# Fitting an antibody to a tail assembly chaperone

A proline follows two glutamates in a loop of the tail assembly chaperone E/41/14-like protein from Enterobacterales, putting a nonpolar ring beside negative charge. That loop and nearby strands form the site for an antibody Fv. All structures and binding effects here are computed, not observed.

Target: MSEQNENIVILEEPIKRGDTLITQIEIIKPNAGHLRGIGLAALANADVDALTVILPRITVPNLTTQDCKSLHLPDLIAMAGKVIGFLSPKSEQ

Starting design: VH: EVKLEESGGGLVQPGGSMKLSCVASGFTVKYIRMNWVRQSPEKGLDWVAEIIFTRNGDVTHYAESVKGRFTISRDDSKNSVYLQMNNLRPEDTGIYYCTPLHPKLDYWGQGTLVTVSA VL: DVVMTQTPLSLPVSLGDQASISCRSSQSLQRFFGINDLHWFLQKPGQSPKLLIYKASKLASGVPERFSGSGSGTDFTLKISRVEAEDLGVYFCSQSKYYPYTFGGGTKLEIK

A model of the two together, with the target as the first chain:
């Protein structure tokens, strides 16, 4: 029995881009390049400014900065959880 | 204006194969998790499969009863979702629906009937 | 698999009655912040299922306020305060927390 996919967030509130609707966002495991200019402590604490900078870099389809600012809060929290999970060495075996 | 239209059902003998199609109009399916759900008098509503786009290929999940026999796929150029069904069994009989299964996109087609009978 | 058990299987009513339908899951459907991945559908004869309530208690678009949902964890209830003719059909609960997604067996709301 398993829950949702590890790297996928199913949005409660769809994002609309013209005729395109988005209900699923893939979160790419960040590398050092994705983290450039971002405080790791801020990101680990789910700082909204830090999340707004990193999410456009690591989402598929890519979220814009405006998308991030307008995210339904439960959806932002779900994405933050995925990002923070990637930063934790405790997820190792 | 939003429409999902399932097709491809019919009568088939046990062990046979069939491919269902679902064409979407009025919205695009690429970034929407899409599902097949079937319904029969004996089993009621029964989730079958889902497909999710990722950049490394689609991620799919299946009900245990259909794993290894059914394959869900998507053709973005035709805005369509498919269900390839192999080694069909009488318990696969039912009306098959294509749906996002999402509260804000409560879209269902009319369904397509699959009858598996000797 | 998460087993979804609905009671009753058949619910005969007179128009204007209150109706109450129960759904019990074999595993907790509750996530963080008290959110429950439990949903209710109505299927009228000859039609596809239509969402009524999502996340246990939220009304879907266009659903009359006489419908309500409650419960958490493993025990959930759908209530109709005053049954109208358009409410007749089969009601299903479903869960979306665990793969495979599963549905209850249905409750037929019908005229006495």
């Amino acid at each position: 029995m398993s829950e949702q996919n590890e790297n996928i967030v199913i949005l409660e509130e769809p994002i609309k881009r013209g005729d395109t609707l988005i209900t699923q966002i893939e979160i790419i495991k960040p590398n050092a390049g994705h983290l450039r200019g971002i405080g790791l402590a801020a990101l680990a604490n789910a700082d909204v400014d830090a999340l707004t900078v990193i999410l456009p870099r690591i989402t598929v389809p890519n979220l814009t900065t405006q998308d991030c600012k307008s995210l339904h809060l439960p959806d932002l929290i779900a994405m933050a959880g995925k990002v923070i999970g990637f930063l934790s060495p405790k997820s190792e075996q | 204006e939003v429409k999902l239209e399932e097709s491809g059902g019919g009568l088939v003998q046990p062990g046979g194969s069939m491919k269902l199609s679902c064409v979407a109009s009025g919205f695009t399916v690429k970034y929407i998790r899409m599902n097949w759900v079937r319904q029969s008098p004996e089993k009621g509503l029964d989730w079958v499969a889902e497909i999710i786009f990722t950049r490394n290929g689609d991620v799919t999940h299946y009900a245990e009863s259909v794993k290894g026999r059914f394959t869900i796929s998507r053709d973005d150029s035709k805005n369509s979702v498919y269900l390839q069904m192999n080694n069909l069994r009488p318990e696969d009989t039912g009306i098959y629906y294509c749906t996002p299964l999402h509260p804000k996109l409560d879209y269902w087609g009319q369904g397509t009937l699959v009858t598996v009978s000797a | 698999d998460v087993v979804m058990t609905q009671t009753p299987l058949s619910l005969p009513v007179s128009l204007g009655d209150q109706a109450s339908i129960s759904c019990r899951s074999s595993q907790s459907l509750q996530r963080f912040f008290g959110i429950n991945d439990l949903h209710w559908f109505l299927q009228k004869p000859g039609q596809s299922p239509k969402l009524l309530i999502y996340k246990a208690s939220k009304l879907a678009s266009g659903v009359p306020e006489r419908f309500s949902g409650s419960g958490s964890g493993t025990d959930f209830t759908l209530k109709i305060s005053r049954v109208e003719a358009e409410d007749l059909g089969v009601y299903f609960c479903s869960q979306s927390k665990y793969y495979p997604y599963t549905f209850g067996g249905g409750t037929k709301l019908e005229i006495k």

Binder residues are marked HC (heavy chain) or LC (light chain), numbered sequentially along each; unmarked residues are the target's. Each round is compared with the current lead, initially the starting design.

## Round 1

What does LC R31→H do to binding?

Prediction: It leaves binding about unchanged. This CDR-L1 arginine only grazes E3 and Q4, and histidine makes no lasting contact. The mutation is not kept.

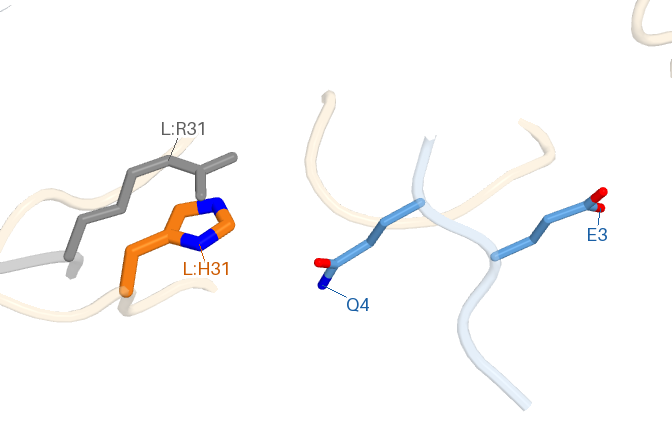
LC R31→H near E3 and Q4, with the old side chain gray, the new one orange and target residues blue. The close-ups each come from a single predicted structure, whose polar contacts are dashed; some don't hold up in repeat predictions, and the text doesn't count them.

## Round 2

Is binding preserved with LC R31→N?

Prediction: Essentially, yes. Neutral asparagine also loses touch with E3 and Q4, suggesting that the arginine's charge contributes little. The current lead stays.

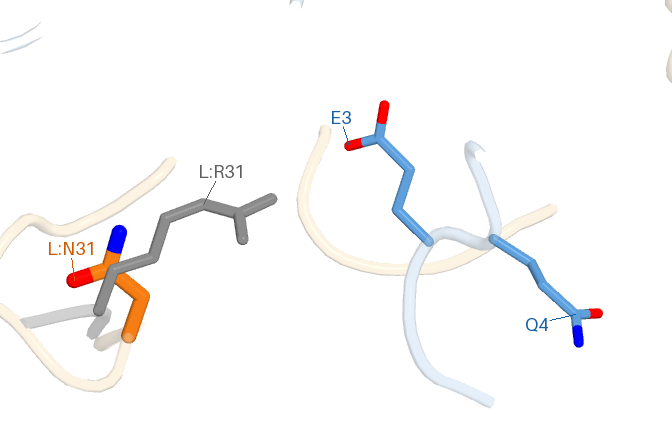
LC R31→N near E3 and Q4.

## Round 3

Does pairing LC K97→R with LC Y99→L improve or worsen binding?

Prediction: It improves it, and both CDR-L3 mutations carry forward. Position 97 loses its faint contact with the target's N-terminus. Tyrosine's packing on E3 and Q4 and its backbone hydrogen bond with S2 give way to a leucine brushing M1 and Q4. Although HC V59 now meets N5, these contacts do not explain the gain.

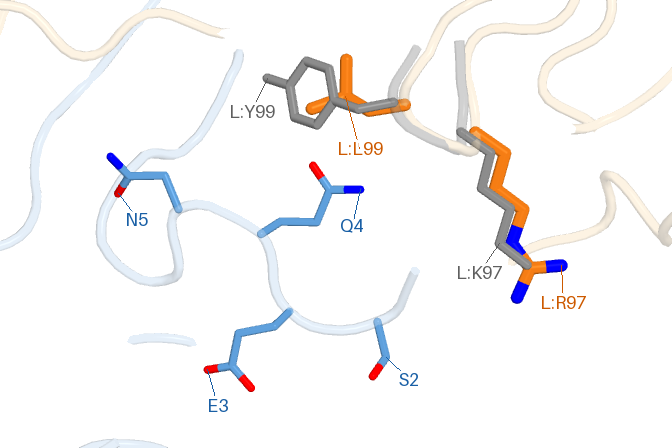
LC K97→R and LC Y99→L near S2, E3, Q4 and N5.

## Round 4

Would HC Y31→F with HC I32→Y leave binding unaffected?

Prediction: No, binding drops sharply, and no reliable pose emerges. In CDR-H1, HC Y31 lies against T20, I22 and P61 and bonds backbone to backbone with T23 and Q24, while HC I32 touches L21 and T23. The lost hydroxyl or the extra bulk at 32 could be responsible. Neither mutation is kept.

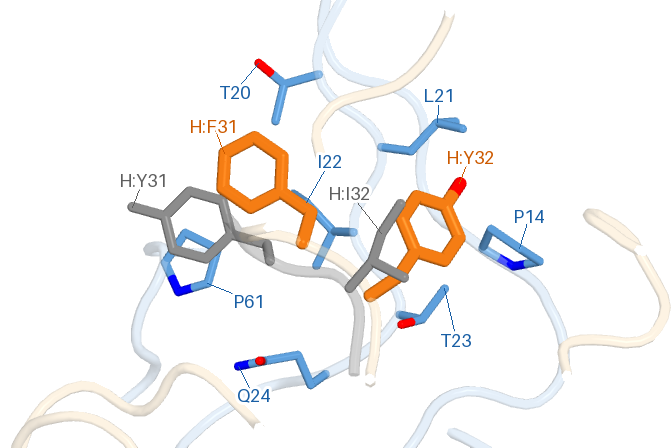
HC Y31→F and HC I32→Y laid onto the earlier pose, near T20 through Q24 and P61.

## Round 5

What does HC T28→S do to binding?

Prediction: Very little. This CDR-H1 threonine skims D19, T20 and L21; serine, a methyl group smaller, skims only L21. The current lead stands.

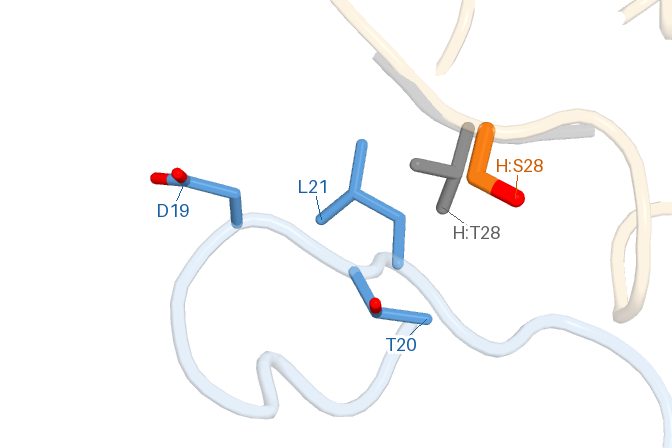
HC T28→S beside D19, T20 and L21.

## Round 6

Is binding preserved with HC R33→Q?

Prediction: Yes, essentially. Glutamine keeps this CDR-H1 position's packing on I10 and backbone hydrogen bond to T23, so positive charge seems dispensable. Arginine stays.

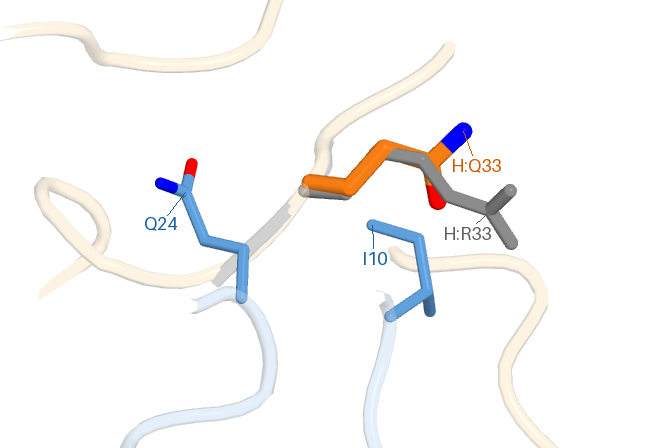
HC R33→Q near I10 and Q24.

## Round 7

Does HC T54→V with LC F33→I help or hurt binding?

Prediction: Neither; it looks neutral. In CDR-H2, valine replaces a hydroxyl with a methyl, keeping E26 and adding nonpolar contact with I8. In CDR-L1, isoleucine loses phenylalanine's contact with I77. The effects may cancel, or both may be small. Neither is kept.

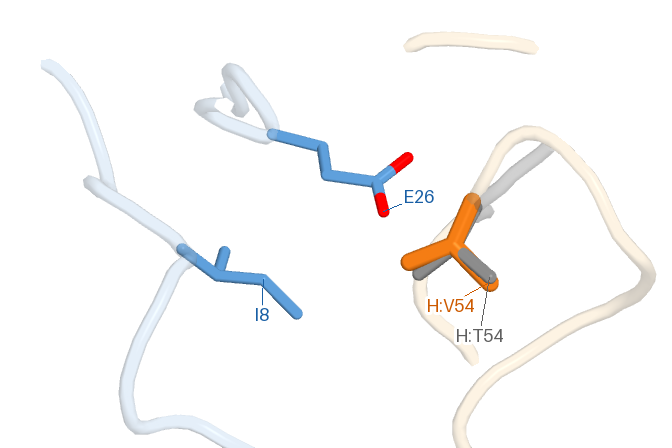
HC T54→V beside I8 and E26.

## Round 8

Would HC Y31→E with HC I52→H leave binding unaffected?

Prediction: No, it falls steeply, without a trustworthy pose. Glutamate brings charge where tyrosine covered I22 and P61, and polar histidine replaces a CDR-H2 isoleucine resting on I8 and Q24. Either could suit these largely nonpolar spots poorly. Both are dropped.

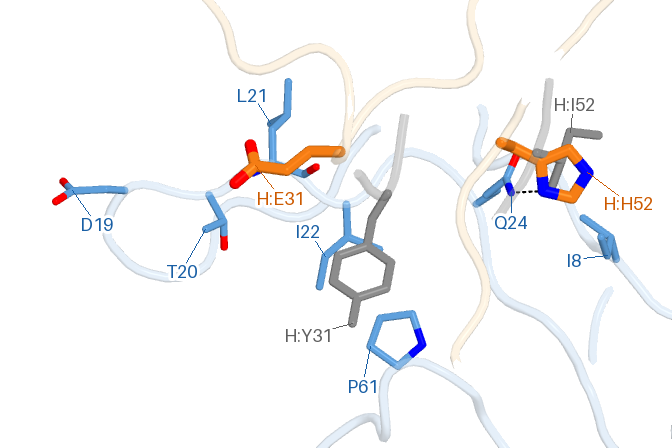
HC Y31→E and HC I52→H near I8, I22, Q24 and P61.

## Round 9

What do HC F53→L and HC K104→P do to binding?

Prediction: They impair it. CDR-H2 position 53 loses its backbone hydrogen bond to Q24. In CDR-H3, proline still touches P14 but cannot replace lysine's salt bridge with E13, and LC D37 ends up near the like-charged E12. Any of these could contribute, and the pair is discarded.

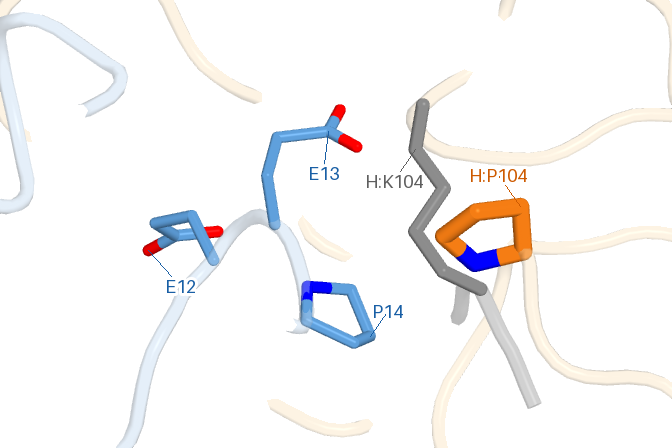
HC K104→P beside E12, E13 and P14.

## Round 10

Is binding preserved with HC R33→F and HC V59→L?

Prediction: No, it is reduced. Phenylalanine retains the I10 and T23 contacts, and the CDR-H2 leucine still meets N5. However, HC I52 leaves Q24 and HC T54 leaves E26, perhaps because the bulkier replacements nudge CDR-H2. Neither is kept.

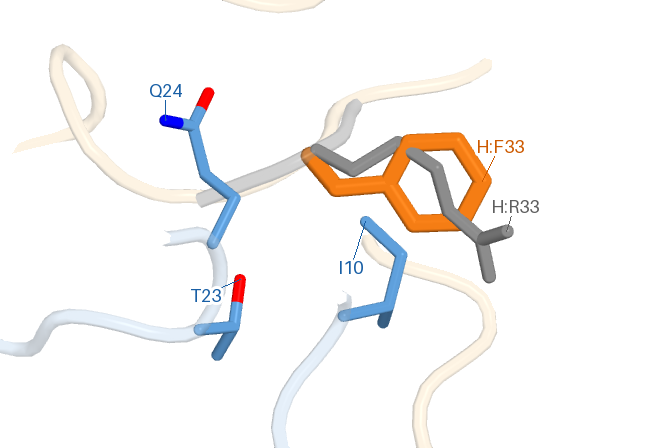
HC R33→F near I10, T23 and Q24.

## Round 11

Does HC F27→N with LC L99→N improve or worsen binding?

Prediction: It improves it, giving a new current lead. Where phenylalanine only brushed L21, the CDR-H1 asparagine packs against D19 and L21 and hydrogen bonds to D19's backbone. Neighboring HC T28 now rests on T20 and pairs with L21's backbone. LC N99, previously a loosely touching leucine, bonds to M1's backbone. Small amides suit exposed backbone, though either mutation could supply the gain.

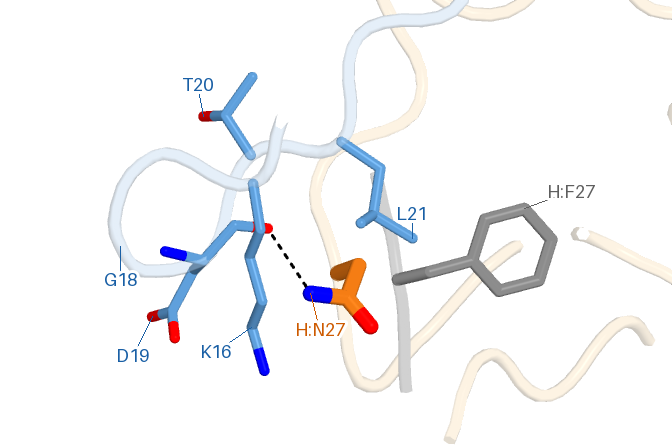
HC F27→N near K16 and G18 through L21.

## Round 12

Would HC H102→K with LC K55→N leave binding unaffected?

Prediction: No, it drops a long way. The CDR-H3 lysine keeps histidine's hydrogen bond to L11's backbone and its contact with T23, but loses the packing on E12 and P14. In CDR-L2, asparagine gives up a salt bridge with E12. LC R31 forms one instead, apparently without making up the loss. Both mutations are dropped.

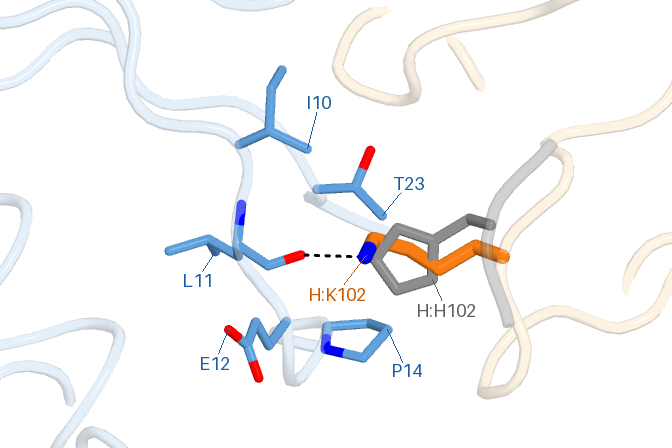
HC H102→K near L11, E12, P14 and T23.

## Round 13

What do HC N27→F and HC F53→K do to binding?

Prediction: They weaken it. Lysine keeps the backbone bond to Q24. Restoring phenylalanine at 27 removes the D19 hydrogen bond, and HC T28 loses its backbone pairing with D19 and L21. Together with round 11, this points to asparagine's value, without clearing the lysine. The current lead stays.

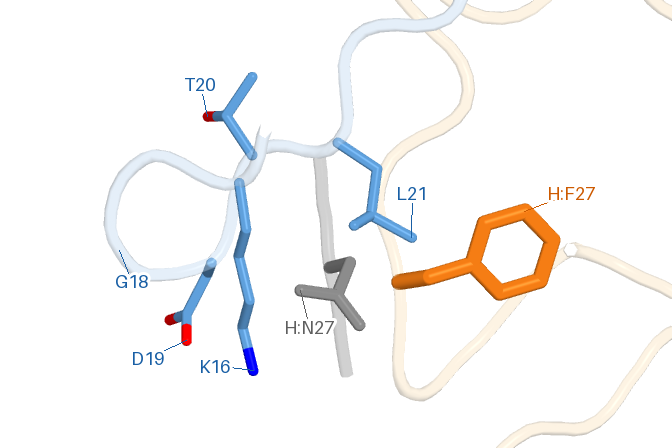
HC N27→F near K16 and G18 through L21.

## Round 14

Is binding preserved with HC G26→R and LC R31→H?

Prediction: Yes, much as before. The CDR-H1 arginine, like glycine, only grazes D19, forming no salt bridge. LC position 31 has no stable contact either way. Neither is kept.

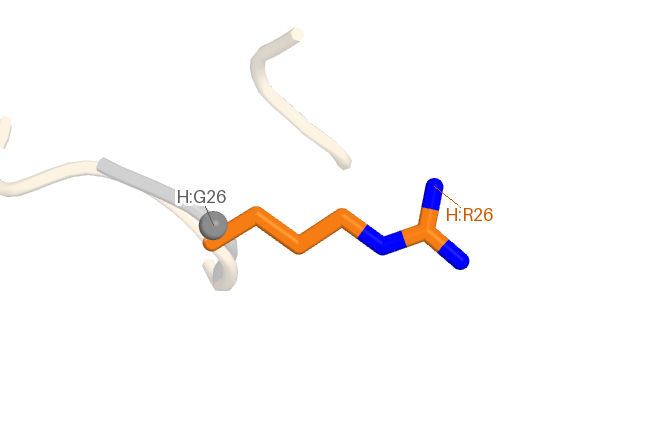
HC G26→R, with no target residue close enough to draw.

## Round 15

Does HC I32→V improve or worsen binding?

Prediction: It improves it, and valine joins the current lead. Though one carbon smaller, it touches both L21 and T23, where isoleucine in the preceding lead touches only L21. HC L105 also gains contact with L21. The trim plausibly lets the surfaces settle closer.

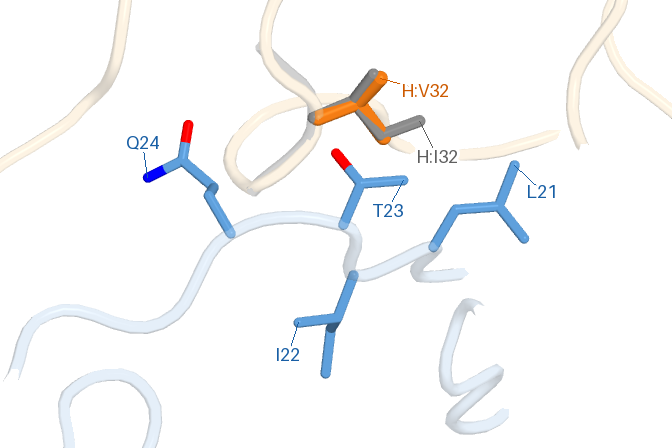
HC I32→V beside L21, I22, T23 and Q24.

## Round 16

Would HC Y31→R leave binding unaffected?

Prediction: No, it drops. Arginine keeps a backbone bond to T23 but loses Q24 and the packing on I22 and P61. The pose shifts, pulling HC N27 and HC T28 out of their bonds with D19. A flexible, charged side chain seems a poor substitute for the ring, so tyrosine stays.

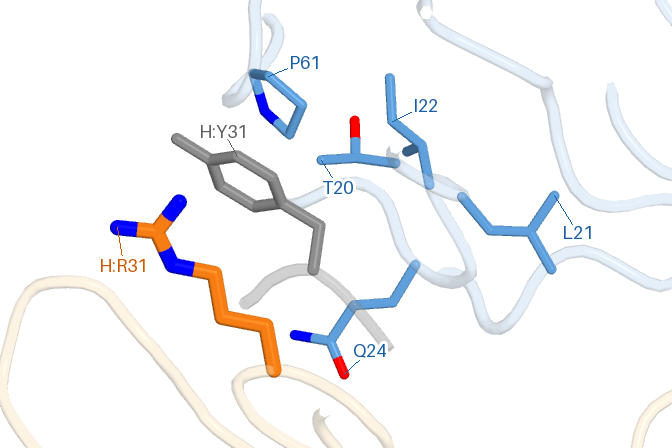
HC Y31→R near T20, L21, I22, Q24 and P61.

## What this target wants

The best design comes from round 15 and carries HC F27→N, HC I32→V, LC K97→R and LC Y99→N. It is predicted to bind far better than the start, with moderate confidence in the modelled interface.

Final design: VH: EVKLEESGGGLVQPGGSMKLSCVASGNTVKYVRMNWVRQSPEKGLDWVAEIIFTRNGDVTHYAESVKGRFTISRDDSKNSVYLQMNNLRPEDTGIYYCTPLHPKLDYWGQGTLVTVSA VL: DVVMTQTPLSLPVSLGDQASISCRSSQSLQRFFGINDLHWFLQKPGQSPKLLIYKASKLASGVPERFSGSGSGTDFTLKISRVEAEDLGVYFCSQSRYNPYTFGGGTKLEIK

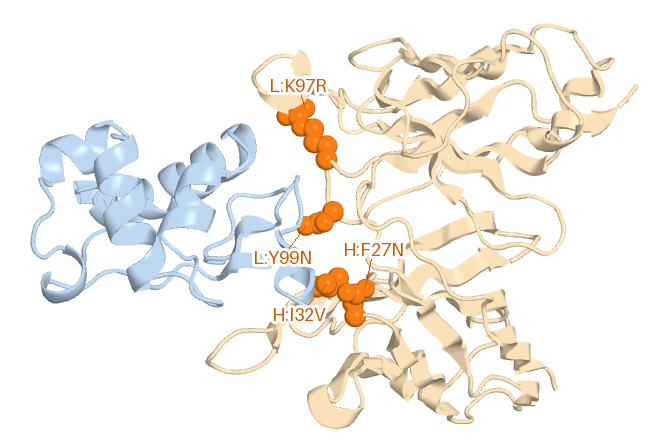
The final complex, with the target pale blue, the binder pale orange and side chains differing from the start as orange spheres.

The predictions favor a CDR-H1 that follows the target's backbone from D19 to Q24: a small hydrogen-bonding amide at HC 27, backbone pairing at HC 28, tyrosine at HC 31 over I22 and P61, and compact valine at HC 32 against L21 and T23. HC 33 accepts arginine or glutamine over I10.

They also favor retaining HC I52 against I8, HC F53's backbone bond to Q24, and HC R55 beside E26. At the acidic loop, HC H102 and HC L105 cover P14, while HC K104 and LC K55 supply positive charge to E13 and E12. Support for these positions comes from modelled contacts and paired mutations, so individual contributions remain uncertain.

The models argue against charge at HC 31 and, more tentatively, against aromatic bulk at HC 27, 32 or 33 and removing the lysines that face the glutamates.